The target is DNA polymerase III subunit theta.

Target sequence: MKHNLARLPQEEMDKVNVDLAAAGVAFKERYNMPVIAEAVEREQPEHLRGWFRERLIAHRLASVNLSRLPYEPKVK

Starting minibinder sequence: SEKEIFEFFADKIGQAADRVEAVAESTSDKKERRKARDLIRRIRRTMNSNLASDDFKPARKKMNEFFDEIIKILQ

Folding the sequences together gives this model.
Amino acid sequence: MKHNLARLPQEEMDKVNVDLAAAGVAFKERYNMPVIAEAVEREQPEHLRGWFRERLIAHRLASVNLSRLPYEPKVK
Amino acid sequence: SEKEIFEFFADKIGQAADRVEAVAESTSDKKERRKARDLIRRIRRTMNSNLASDDFKPARKKMNEFFDEIIKILQ
């Protein structure tokens, strides 16, 4: 392949940092800690705000799906 | 379950802590190195104490702090 999708290590690091920020928002929301998702989004590099939103949705969904896992069968 | 939710977010913090460790190893700034190493020590201590517990409430506040501190270091 002639195309290298990653041009700079810094851009990959920025994407990982944005993903972590999204995980932090989902964590705070899950446990009712003060957070404004839109404020955190505004702190992200402008070109990565779409990525932030995608990751936030993914982390929120993961948290919801884990809370739905079977943990106690009812036997009555 | 609360255990699985805790482990999901703890895994995210653990992956990020590995990157903080790399920053500590590569920085020439003694103050930033000390800050990074102190944070890693606190994370490790919190995770170890919660491996033996079924109550994850005490760790939630600490994990919130860890998210904020890691992001600040990695920026």

Every structure and binding outcome described here is a computational prediction, and none comes from measurement.

The first trial makes two substitutions in the binder, Arg19→Asn in helix 1 and Asn64→Gly in helix 3, and is predicted to be beneficial. Arg19 lies against target Met13 and Val16, whereas Asn19 only grazes Val16. Gly64 gives up a hydrogen bond to target Lys28 and most of the packing there. Elsewhere, binder Phe9 gains contact with target Ala23, and binder Lys12 reaches target Asp19 and His59, so the smaller residues may let helix 1 settle differently. This variant becomes the parent sequence, on which subsequent trials build.

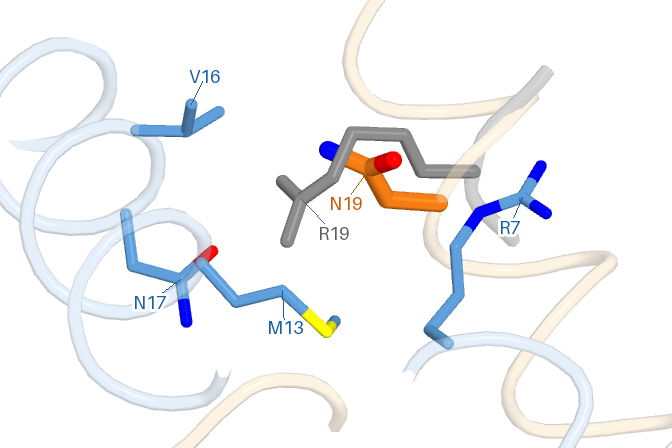
Arg19→Asn near target Met13 and Val16, with the old side chain in gray, the new one in orange and target residues in blue. The close-ups each come from a single predicted structure, whose polar contacts are dashed; the text counts only contacts that most of the models share.

Trial 2 combines Met63→Ile with Asp68→Ala and gives a poorer predicted binder. Ile63 still rests against target Phe27, but alanine cannot maintain the salt bridge between Asp68 and target Lys28. Losing that charge pair is the most visible explanation, although the branched isoleucine could also contribute. The parent sequence is retained.

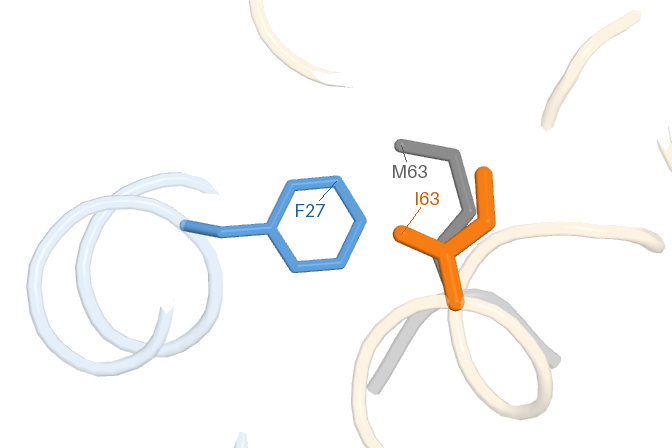
Met63→Ile beside target Phe27.

In trial 3, Phe9→Val is predicted to be strongly deleterious and is discarded. The phenylalanine projects from helix 1 among target Ala23, Ala26, Phe27 and Ser63, while the valine variant cannot be placed reliably on the target. The small alanines presumably leave room for a ring, and valine is too short to fill it.

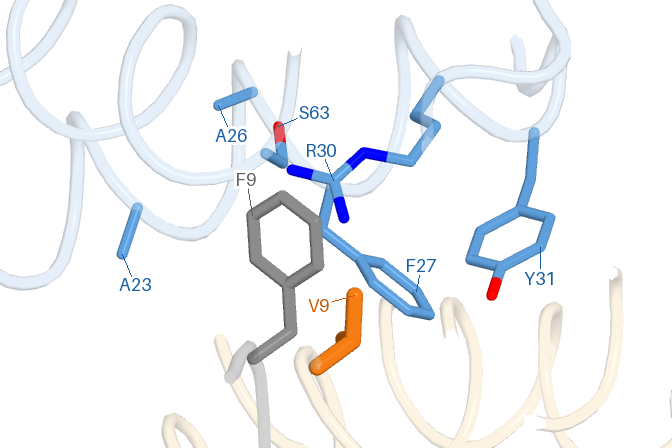
Phe9→Val with target Ala23, Ala26, Phe27 and Ser63.

Trial 4 introduces Glu2→Arg, Phe67→Leu and Ile71→Leu, and the predicted effect is negative. Reversing the charge at position 2 removes a salt bridge to target Arg30 and a hydrogen bond to target Tyr31. In helix 3, Leu67 loses the ring's contact with target Ala23, while Leu71 preserves packing against target Leu20 and Ala21. New contacts from binder Ile5 and Gln75 apparently do not compensate, and none of the substitutions is kept.

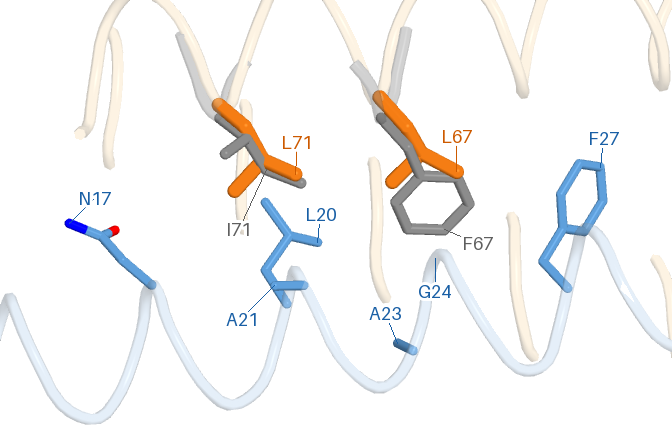
Phe67→Leu and Ile71→Leu near target Leu20, Ala21, Ala23 and Phe27.

With Glu2→Lys, Asn19→Trp and Arg60→Ile in trial 5, the modelled interaction gets weaker. Trp19 finds nonpolar partners in target Leu5, Leu8 and Val16, and Ile60 stays against target Phe27 and Tyr31. However, Lys2 forfeits the glutamate's bonds to target Arg30 and Tyr31, and binder Lys12 loses its salt bridge to target Asp19. These polar losses may outweigh the added packing, and the parent sequence stands.

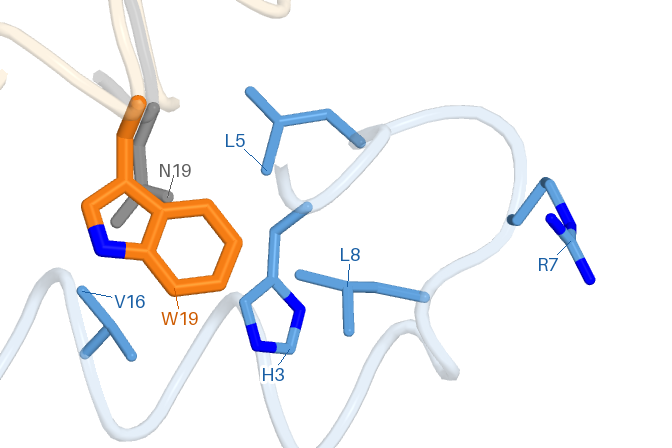
Asn19→Trp with target Leu5, Leu8 and Val16.

Trial 6, Ile5→Ser with Glu25→Arg, is predicted to be neutral. Ser5 remains against target Leu66 and Ser67 and adds hydrogen bonding to target Ser63, which may offset its smaller nonpolar surface and some packing lost elsewhere. Binder position 25 has no persistent target contact with either side chain. The pair is not carried forward.

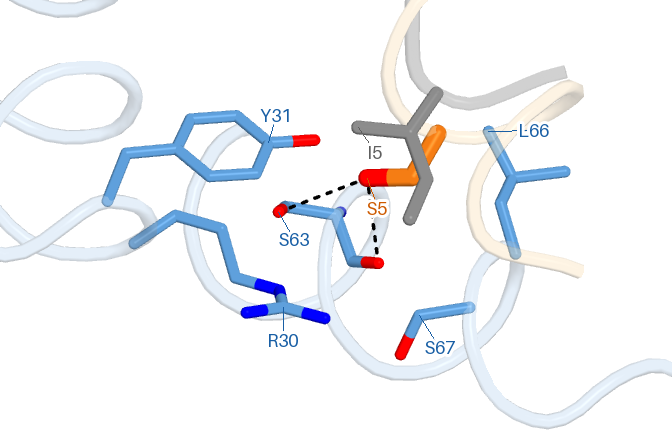
Ile5→Ser near target Ser63, Leu66 and Ser67.

The variant in trial 7, carrying Glu4→Trp and Ile5→Lys, is expected to be a much weaker binder and is set aside. In the parent sequence, Glu4 lies near the like-charged target Glu72, and Ile5 contacts target Leu66 and Ser67. No dependable bound arrangement emerges for the variant. A charge at a packed position could be costly, but the bulky tryptophan may also be responsible.

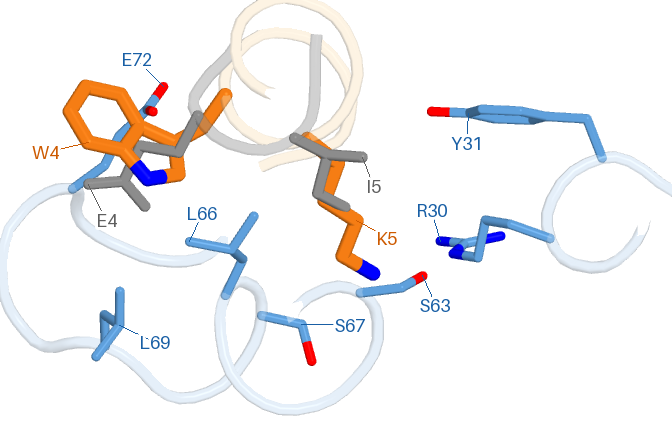
Glu4→Trp and Ile5→Lys with target Leu66, Ser67 and Glu72.

Trial 8 pairs Glu2→Met with Phe67→Tyr, with a negative predicted effect. Methionine touches target Tyr31 but replaces neither the hydrogen bond to it nor the salt bridge to target Arg30. The bridge from binder Lys12 to target Asp19 also disappears. Tyr67 keeps the phenylalanine's neighbours, although its hydroxyl gains no hydrogen bond on this largely nonpolar patch. Either substitution could be at fault, and both are dropped.

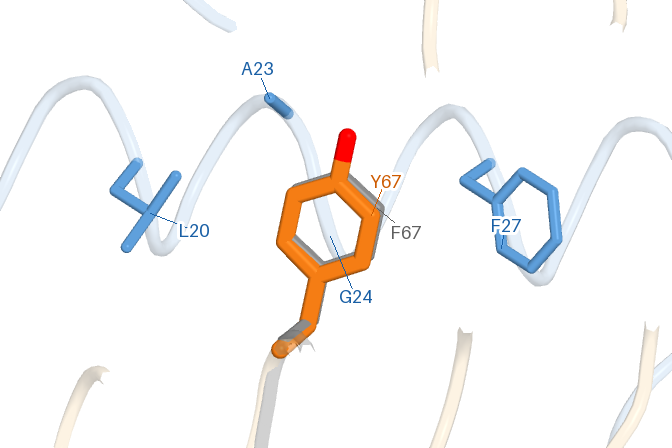
Phe67→Tyr among target Leu20, Ala23, Gly24 and Phe27.

Phe9→Trp, in trial 9, yields a far poorer predicted binder and is rejected. The larger ring keeps target Ala23, Ala26 and Phe27 as neighbours but exchanges Ser63 for Tyr31. Meanwhile, binder Glu2 loses its hydrogen bond to that tyrosine, and binder Lys12 its salt bridge to target Asp19. Together with the valine result, this suggests a site that selects for size and shape as well as hydrophobicity.

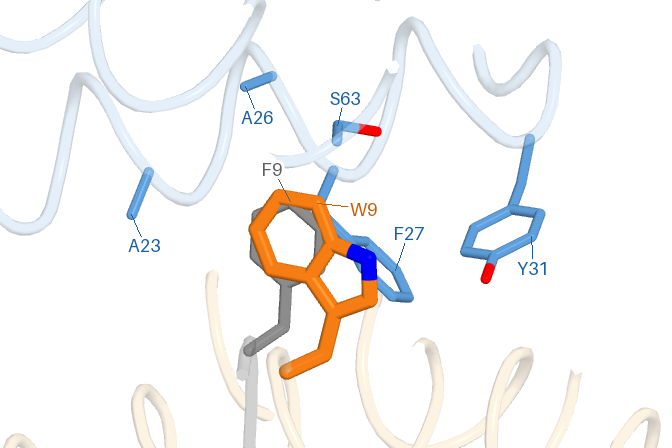
Phe9→Trp with target Ala26, Phe27, Tyr31 and Ser63.

In trial 10, Phe8→Tyr makes the modelled interaction stronger. This helix 1 ring still lies against target Ala62 and Leu66, and the added hydroxyl forms a hydrogen bond to target His59. Adding a polar partner while preserving the packing probably explains the gain. Binder Lys12 also loses both its salt bridge to target Asp19 and its unfavorable proximity to target Arg55. Tyr8 enters the parent sequence.

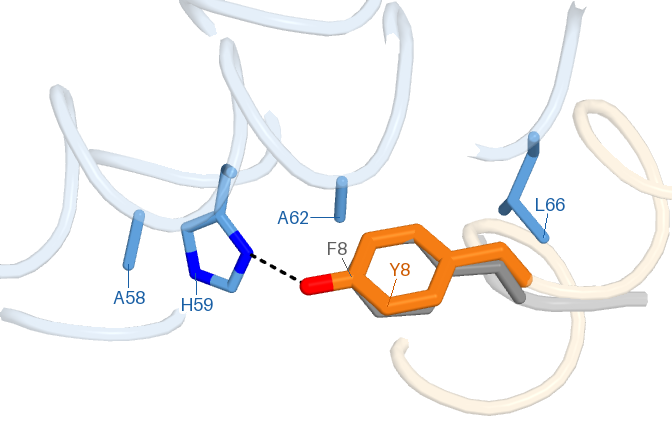
Phe8→Tyr beside target His59, Ala62 and Leu66.

Glu4→Ala and Gln15→Ile, tested together in trial 11, have a neutral predicted effect and are not adopted. Ala4 retains contact with target Leu66 but no longer reaches Leu69, and neither residue at binder position 15 engages the target steadily. The extra reach of Glu4 therefore seems to matter little.

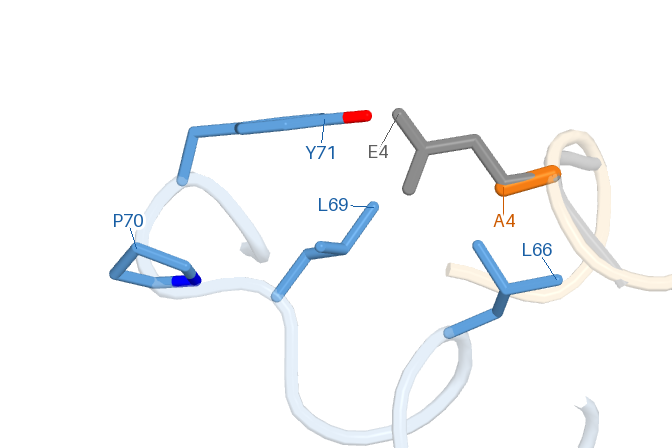
Glu4→Ala near target Leu66 and Leu69.

Trial 12 brings together Glu2→Arg, Ile70→Val and Leu74→Ile and is predicted to be deleterious. Val70 still contacts target Leu20, and Ile74 stays against target Asn17, adding a backbone hydrogen bond. Arg2, however, only skims target Arg30 and Tyr31, where glutamate bonds to both. The charge reversal is again a plausible cause, though it is not isolated, and the parent sequence is unchanged.

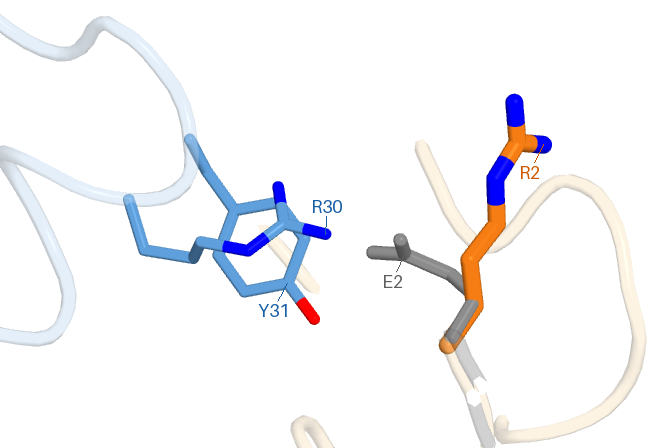
Glu2→Arg with target Arg30 and Tyr31.

Met63→Phe alone, in trial 13, leaves the modelled interaction about the same. Both side chains lie against target Phe27, while binder Arg60 loses its contact with that ring in the variant. One nonpolar contact appears simply to replace another, and the parent sequence keeps methionine.

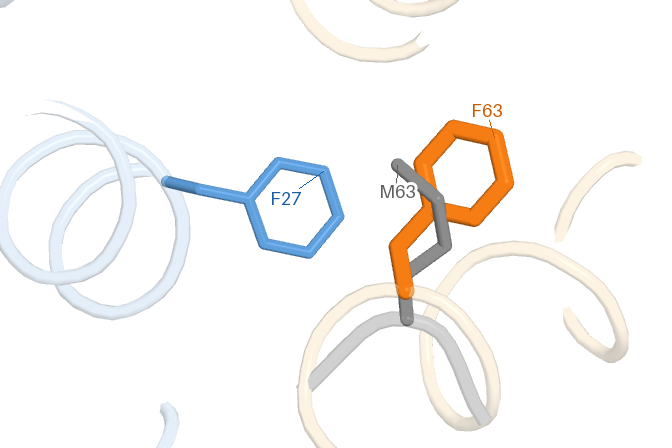
Met63→Phe beside target Phe27.

Trial 14 makes Ile5→Tyr, Phe67→Trp and Asp68→Ile, and the result is expected to be a weaker binder. Tyr5 spreads across a wider surface and forms a hydrogen bond to the backbone of target Phe27. Trp67 bonds to the backbone of target Leu20 but leaves Ala23 and Phe27. Ile68 cannot form the salt bridge to target Lys28, and binder Phe9 loses target Ala26 and Ser63. The larger rings may be making new contacts at the expense of more useful ones, and the variant is discarded.

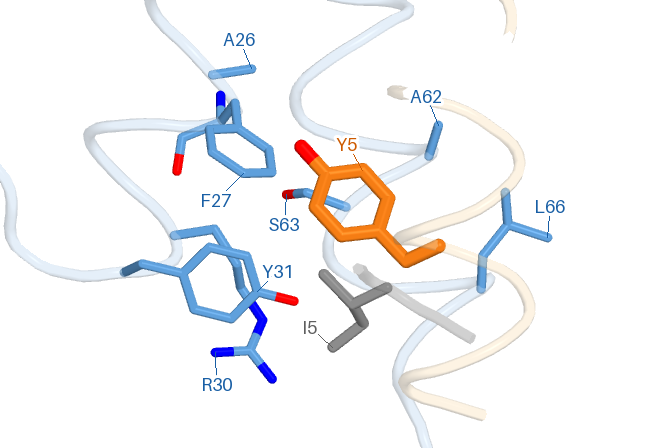
Ile5→Tyr among target Phe27, Arg30, Tyr31 and Leu66.

For Lys12→Thr with Ala16→Asp in trial 15, the predicted effect is strongly negative. Thr12 maintains contact with target His59. Where Ala16 rests against target Leu20, however, Asp16 puts a carboxylate beside target Val16 and Leu20 and close to the like-charged Asp19. The binder shifts, and its Ile71 leaves target Leu20 and Ala21. Repulsion and the cost of burying a charge are likely contributors. Neither substitution is retained.

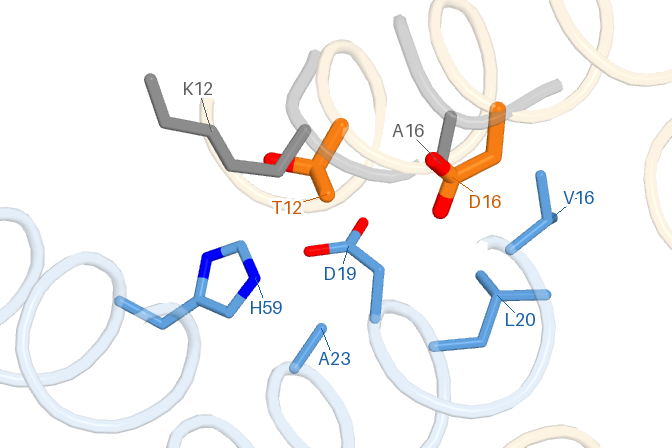
Ala16→Asp and Lys12→Thr near target Asp19, Leu20 and His59, with the old binder superimposed on the new pose.

Trial 16 combines Ala16→Gly, Met63→Phe and Ile71→Asn and gives a better predicted binder. Gly16 scarcely reaches target Leu20, and Asn71 keeps target Ala21 but leaves Leu20, as do binder Phe67 and Ile70. Phe63 stays against target Phe27, while binder Phe6 newly meets target Phe27 and Tyr31. Packing thus appears to move toward the target's aromatic residues. Since Met63→Phe alone is predicted to be neutral, the gain probably needs at least one of the other substitutions. All three join the parent sequence.

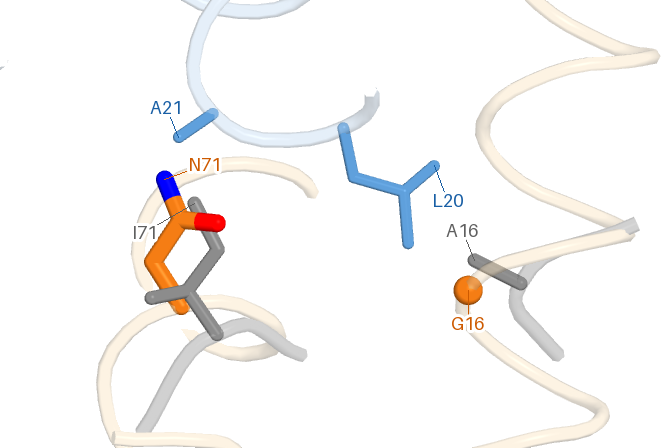
Ile71→Asn and Ala16→Gly with target Leu20 and Ala21.

In trial 17, Tyr8→Phe and Phe63→Leu weaken the modelled interaction. Phe8 keeps target Ala62 and Leu66 but loses the hydrogen bond and packing with His59. Leu63 still touches target Phe27, yet binder Phe6 loses target Phe27 and Tyr31. The result agrees with the predicted value of the Tyr8 hydroxyl in trial 10, although position 63 may share responsibility. The parent sequence is retained.

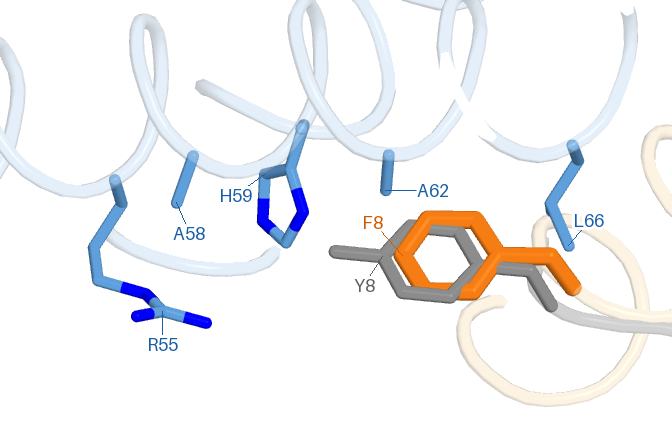
Tyr8→Phe beside target His59, Ala62 and Leu66.

Trial 18, Phe67→Tyr with Leu74→His, is predicted to be strongly deleterious and is not adopted. Tyr67 keeps the contacts with target Ala23, Gly24 and Phe27, His74 adds a hydrogen bond to its target neighbour Asn17, and binder Ile5 loses target Tyr31. These modest changes do not explain so large an effect. A poorly accommodated hydroxyl would be consistent with trial 8, but Tyr67 is never tested alone.

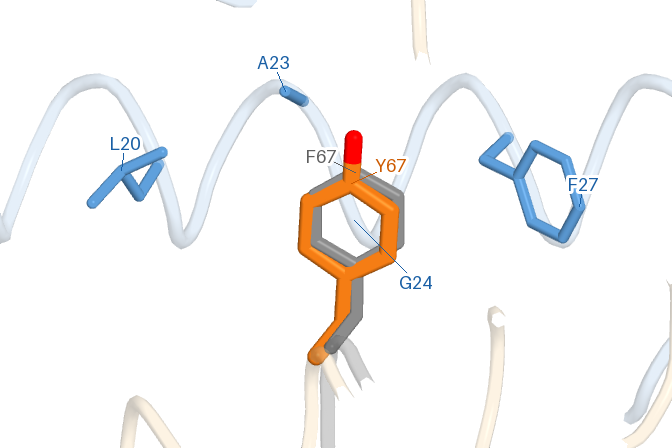
Phe67→Tyr near target Ala23, Gly24 and Phe27.

The best design overall is that of trial 16, a far better predicted binder than the starting sequence, with a confidently modelled interface. It carries Phe8→Tyr, Ala16→Gly, Arg19→Asn, Met63→Phe, Asn64→Gly and Ile71→Asn.

Final sequence: SEKEIFEYFADKIGQGADNVEAVAESTSDKKERRKARDLIRRIRRTMNSNLASDDFKPARKKFGEFFDEINKILQ

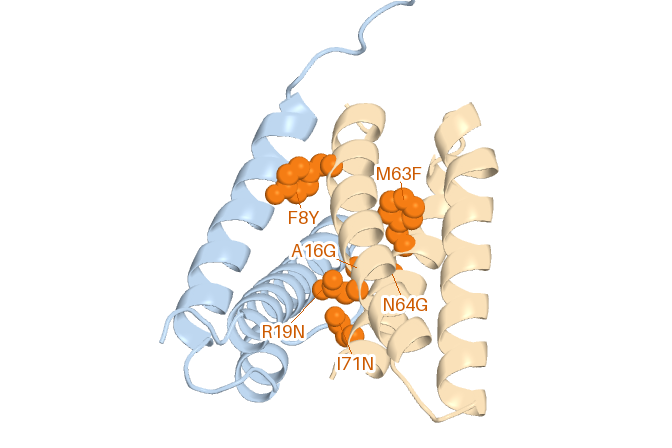
The final complex, with the target in pale blue, the binder in pale orange and side chains that differ from the start as orange spheres.

Against this target, the predictions favor a closely fitted aromatic core on binder helices 1 and 3. The clearest preferences, each resting on single substitutions, are phenylalanine at position 9, against target Ala23, Ala26, Phe27 and Ser63, and tyrosine at position 8, bonded to target His59. Binder Phe6, Phe63 and Phe67 gather around target Phe27, and Ile5 lies against target Leu66, although serine there appears tolerated. Acidic residues are favored at binder positions 2 and 68, opposite target Arg30 and Lys28. Every replacement of Glu2, Phe67 or Asp68 accompanies weaker predicted binding, though always alongside other substitutions. Glycine at positions 16 and 64 and asparagine at 19 and 71 are likewise supported only in combination.

The predictions disfavor shrinking or enlarging Phe9 and, less directly, placing a positive charge opposite target Arg30 or an acid beside target Asp19, or adding a hydroxyl or a larger ring at binder position 67. They favor preserving shape and charge complementarity over simply adding contacts.